Nanobody substitutions against a cupin type-2 domain-containing protein

The target is a cupin type-2 domain-containing protein: MADAVGHEGALGTPRVVADGAALAARTGAADERGAVWRLAEPERHLDANVIALPPLGRIEPHDGPAEDVLWHVLAGAGTLETGGEPVALRAGAIVWLPRGARRAVTAGEEGLRYLSVHRRKGGLGIGARPAD

Starting nanobody, numbered sequentially along the chain: EVQLVESGGGLVQPGGSLTLSCAASGFTVSDGDSAWYRQAPGKKRELVAGIFSSGRTKYMDSVKGRFTISRDNAKNSVYLQMNSLRAEDTAVYYCATEVVPSFRIPVDFSIILWGQGTLVTVSS

All structures and binding changes here are computational predictions, not measurements.

Q: What does the binder substitution D31G do in CDR1?

A: Predicted binding stays about the same, so the starting design is kept. D31 only grazes target R38, while glycine forms a backbone hydrogen bond to it, with no evident net benefit.

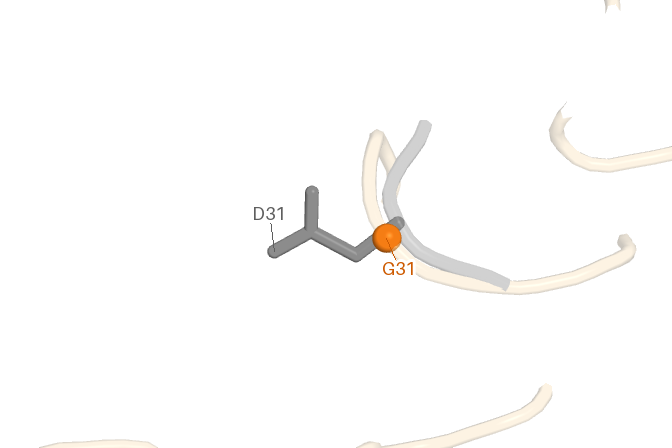
D31G is shown with the old side chain gray and the new residue orange; target residues, blue in close-ups, are too distant to appear here. Throughout, dashed lines are the polar contacts of just the one model drawn; only those that persist from model to model count as bonds in the text.

Q: How does F109Y in the binder's CDR3 fare?

A: It makes little difference to predicted binding and is set aside. Both rings lie against target G64 and P65. Tyrosine trades contact with target H62 for a hydrogen bond to the backbone of D63, and binder D108 loses target Y114. These changes may offset one another.

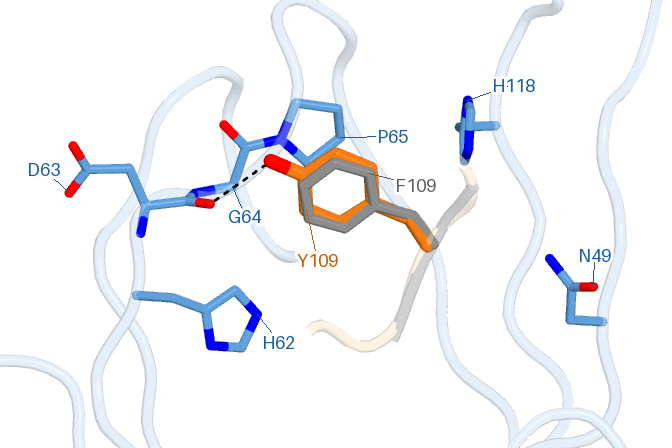
F109Y is shown with target H62, D63, G64 and P65.

Q: What follows from G32N in CDR1?

A: Binding is predicted to hold steady, and glycine stays. Asparagine turns a glancing contact with target R38 into a hydrogen bond. However, binder D33 and K58 lose their salt bridges to target R120 and E43, which may cancel the gain.

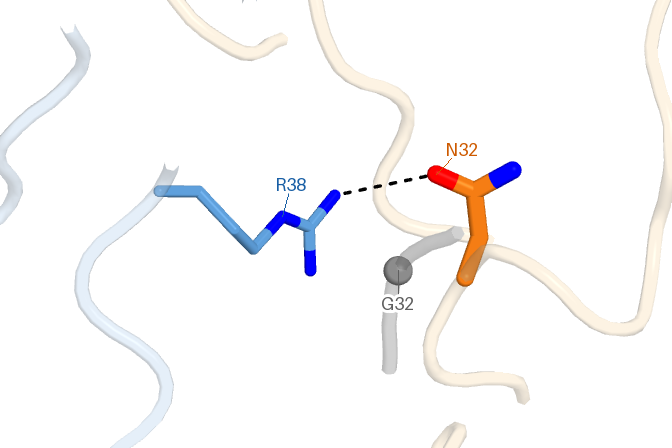
G32N is shown beside target R38.

Q: What happens with E98D in CDR3?

A: It is predicted to weaken binding and is dropped. Glutamate forms salt bridges with target R38 and R120 and touches L124, despite the like charge of D47 nearby. Aspartate is one carbon shorter and may not reach the arginines, but this variant cannot be placed reliably on the target, so that explanation is tentative.

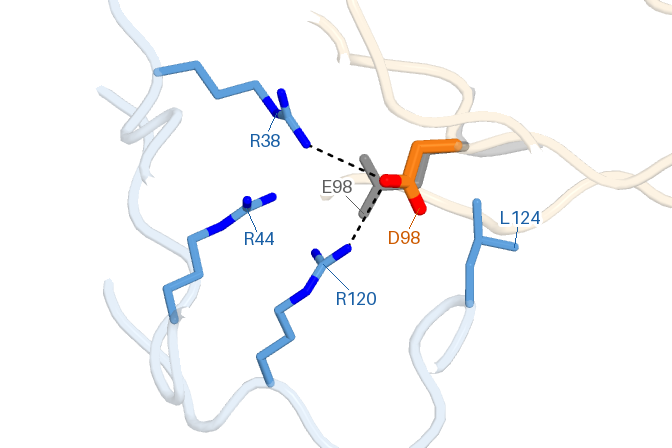
E98D is shown with target R38, R44, R120 and L124.

Q: Does R56K in CDR2 alter binding?

A: The prediction hardly moves, so the start remains the best design so far. Arginine rests against target A10, whereas lysine just brushes P42. Neither forms a salt bridge in this pose.

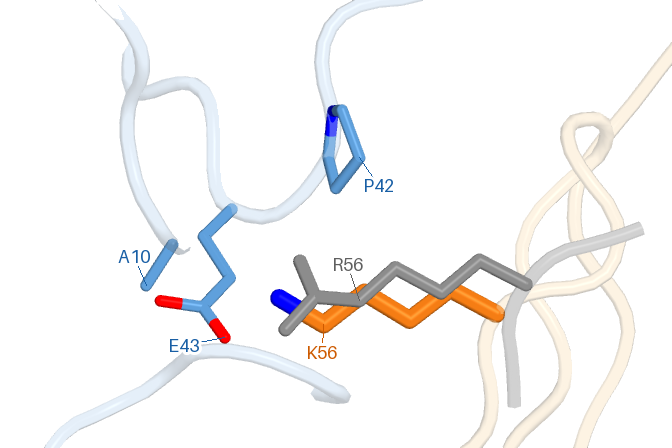
R56K is shown near target A10, P42 and E43.

Q: What about F52L in CDR2 together with V100P in CDR3?

A: The pair is predicted to strengthen binding, and both are carried forward. The binder shifts, and position 52 moves from target P42 and I126 to G123 and L124. Proline keeps valine's contact with target R38 and may stiffen CDR3.

Binder D31 gains a salt bridge to target R38, and binder D33 gains contact with L124 and a hydrogen bond to the backbone of G125. Meanwhile, binder A35, Y37 and L47 lose contacts with that target loop. This round cannot assign the credit to either substitution alone.

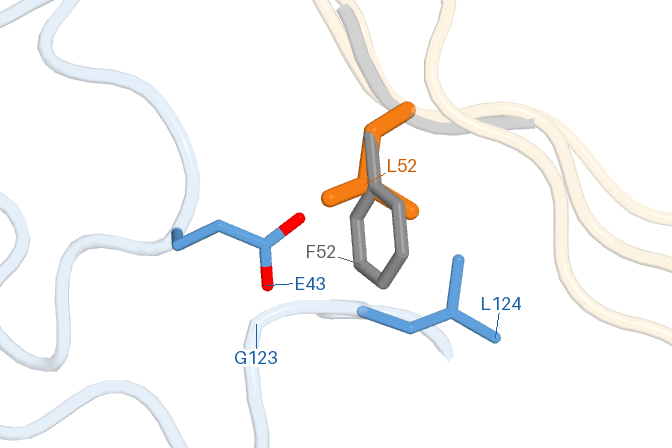
F52L is shown with target E43, G123 and L124, the old binder overlaid on the new pose.

Q: On this background, what does D33F do in CDR1?

A: Predicted binding is essentially unchanged, and aspartate is retained. Phenylalanine still touches target I126 but gives up the salt bridge to R120, the contact with L124 and the hydrogen bond to G125. The contacts do not explain why these losses are tolerated.

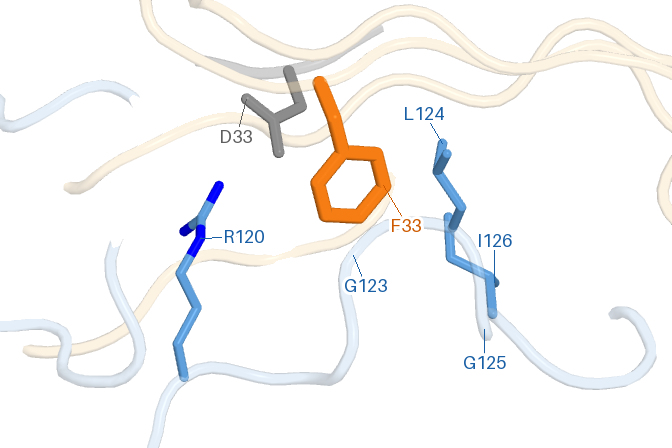
D33F is shown with target R120 and G123 through I126.

Q: How does D108I in CDR3 turn out?

A: It is predicted to weaken binding greatly and is discarded. Aspartate sits against target I51, W71 and Y114. Isoleucine keeps I51 and reaches I59 but leaves both aromatic residues, and binder D31 loses its salt bridge. Despite the hydrophobic neighbours, a branched, nonpolar side chain seems to fit poorly.

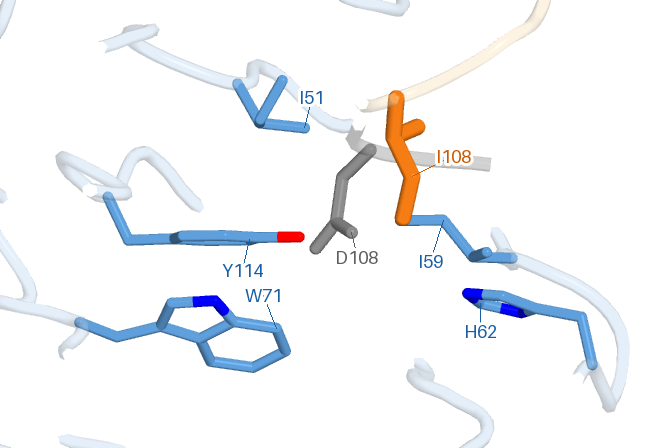
D108I is shown among target I51, I59, W71 and Y114.

Q: What is the effect of P100Y in CDR3?

A: Weaker binding is predicted, so proline stays. Tyrosine maintains contact with target R38 and adds a hydrogen bond to R44, but the binder shifts. Some framework contacts return, while binder D33 loses its bond to target G125 and binder L52 leaves target L124. The rearrangement may cost more than it gains.

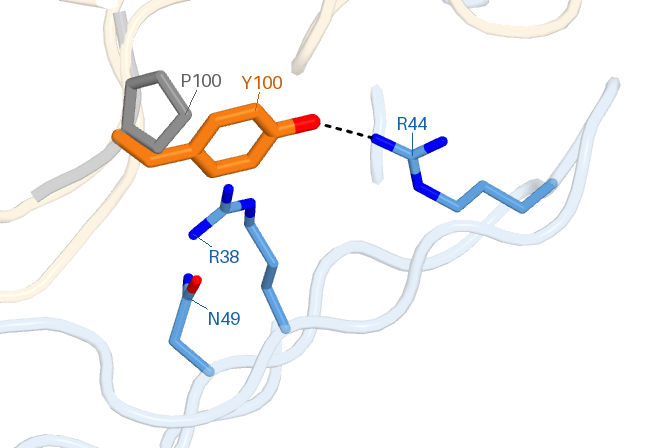
P100Y is shown with target R38, R44 and N49.

Q: What does F109W do in CDR3?

A: This substitution is predicted to weaken binding and is not kept. Tryptophan preserves the contacts with target H62, G64 and P65 and adds H118, while binder A96 loses target I126. The larger ring may fit less comfortably, though the contacts give no clear reason.

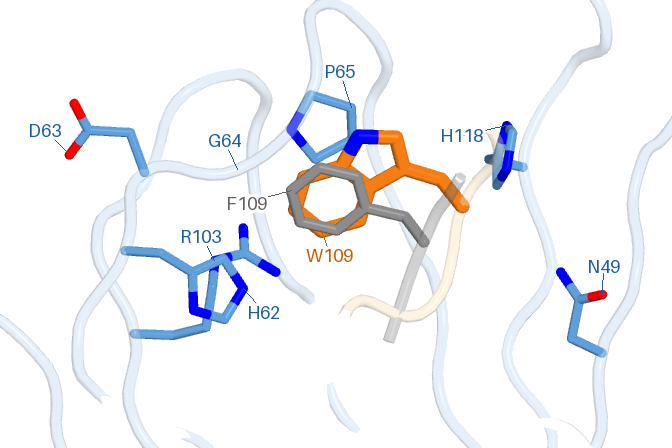
F109W is shown with target H62, G64, P65 and H118.

Q: How does L52V in CDR2 compare?

A: Binding is predicted to strengthen, making this the best design so far. Leucine lies against target G123 and L124, whereas valine meets I126, which binder A96 no longer touches. A smaller side chain may accommodate this glycine-rich target loop more easily.

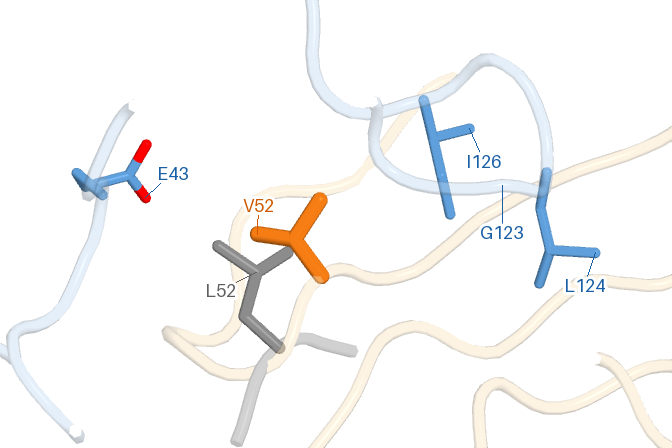
L52V is shown with target E43, G123, L124 and I126.

Q: What comes of P101N in CDR3?

A: Predicted binding weakens sharply, and proline is retained. P101 nestles against target N49, and its backbone hydrogen bonds to R38. Asparagine only skims target A35, R38, N49 and I51. Proline's ring probably holds the backbone where those interactions can form.

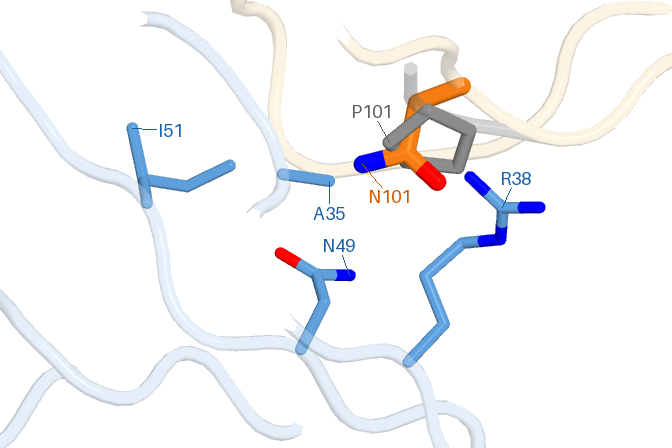
P101N is shown with target A35, R38, N49 and I51.

Q: And F109Q in CDR3?

A: It is predicted to weaken binding substantially, so phenylalanine stays. Glutamine touches target G64 and P65 and hydrogen bonds to the backbone of D63, but loses H62 and H118. Tyrosine makes similar contacts without penalty on the starting design, which suggests that the aromatic ring itself matters.

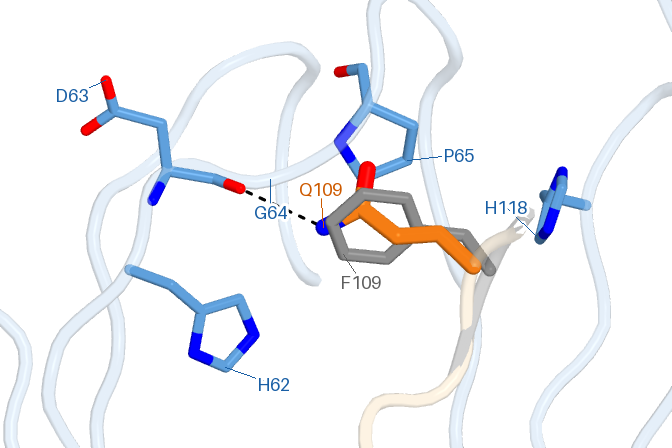
F109Q is shown with target H62 through P65 and H118.

Q: What happens with F103R in the binder's CDR3?

A: Stronger binding is predicted, and the substitution joins the best design so far. The side chain moves from target R33 to V36. Binder S102 gains a backbone-to-backbone hydrogen bond with target A35, and binder D33 bonds to the backbone of target L124. The arginine forms no salt bridge, so the benefit may come from how the loop settles.

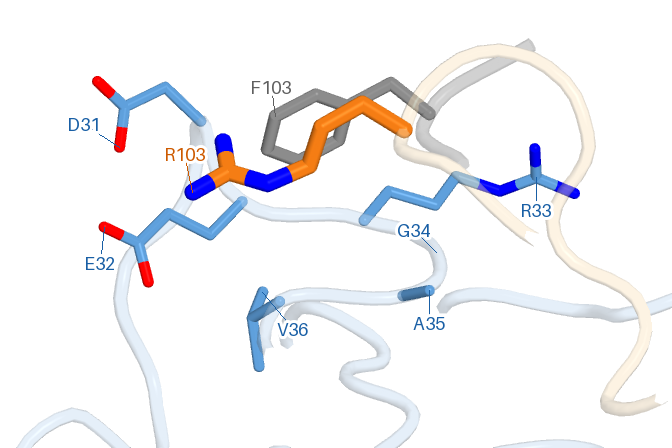
Binder F103R is shown beside target D31 through V36.

Q: What does D33S do in CDR1?

A: It is predicted to weaken binding and is left out. Serine keeps the contact with target L124 and the bond to its backbone, but loses G123, and the salt bridge to R120 becomes a hydrogen bond. Since uncharged phenylalanine is tolerated in an earlier round, serine may suffer from having neither charge nor compensating bulk.

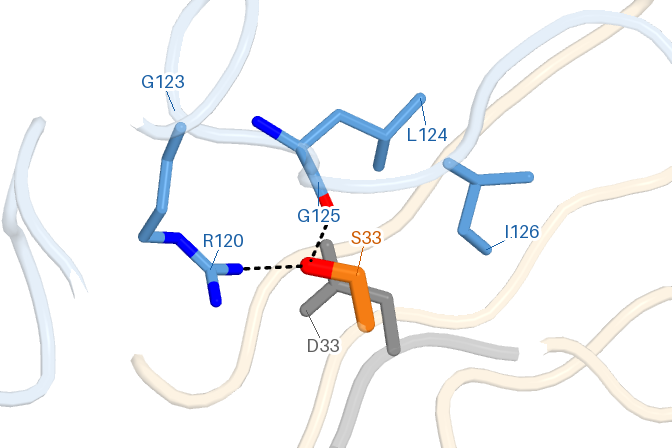
D33S is shown with target R120 and G123 through I126.

Q: How does D108M in CDR3 fare?

A: Far weaker binding is predicted, and aspartate stays. In this design D108 forms a salt bridge with target R103 and hydrogen bonds with target W71, S116 and, through its backbone, N49. Methionine touches only target I51 and I59, and the binder shifts. As with isoleucine, a nonpolar side chain appears unable to stand in for aspartate.

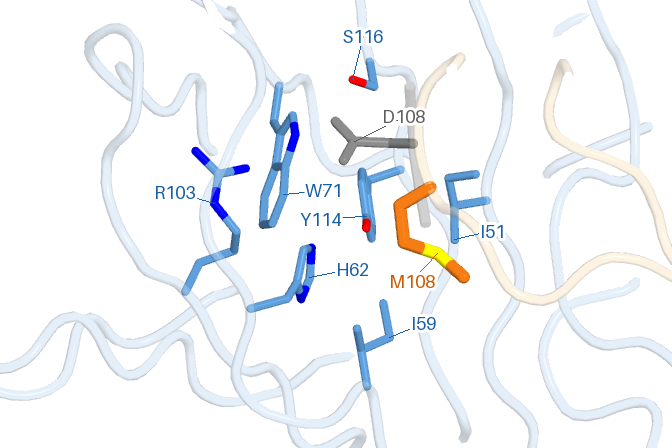
D108M is shown with target I51, I59, W71, R103 and S116.

The best design overall carries F52V, V100P and F103R and is predicted to bind far more strongly than the start, with a confidently modelled interface.

Final sequence: EVQLVESGGGLVQPGGSLTLSCAASGFTVSDGDSAWYRQAPGKKRELVAGIVSSGRTKYMDSVKGRFTISRDNAKNSVYLQMNSLRAEDTAVYYCATEVPPSRRIPVDFSIILWGQGTLVTVSS

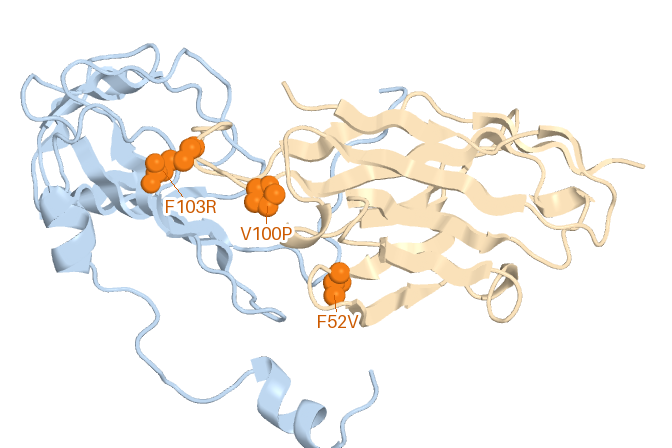
The final complex is shown with the target pale blue, the binder pale orange and the side chains that differ from the start as orange spheres.

For this target, the predictions favor an interface carried mainly by CDR3. Binder position 108 wants aspartate for its polar network with target W71, R103 and S116. Position 109 wants phenylalanine or tyrosine against the target loop around G64 and P65, and position 101 wants proline beside target R38 and N49. Glutamate at binder position 98 reaches target R120, and arginine at binder position 103 lies against target V36. Proline is preferred to tyrosine at 100, though its advantage over valine is never isolated.

Outside CDR3, the predictions favor a compact valine at 52 against the target loop from G123 to I126. Aspartate suits position 33 near target R120, with phenylalanine tolerated on an earlier background.

They argue most strongly against isoleucine or methionine at 108, asparagine at 101 and glutamine at 109, and also against tryptophan at 109, aspartate at 98 and serine at 33. An added hydrogen bond or contact does not by itself predict stronger binding, so weigh it against what the rest of the interface gives up.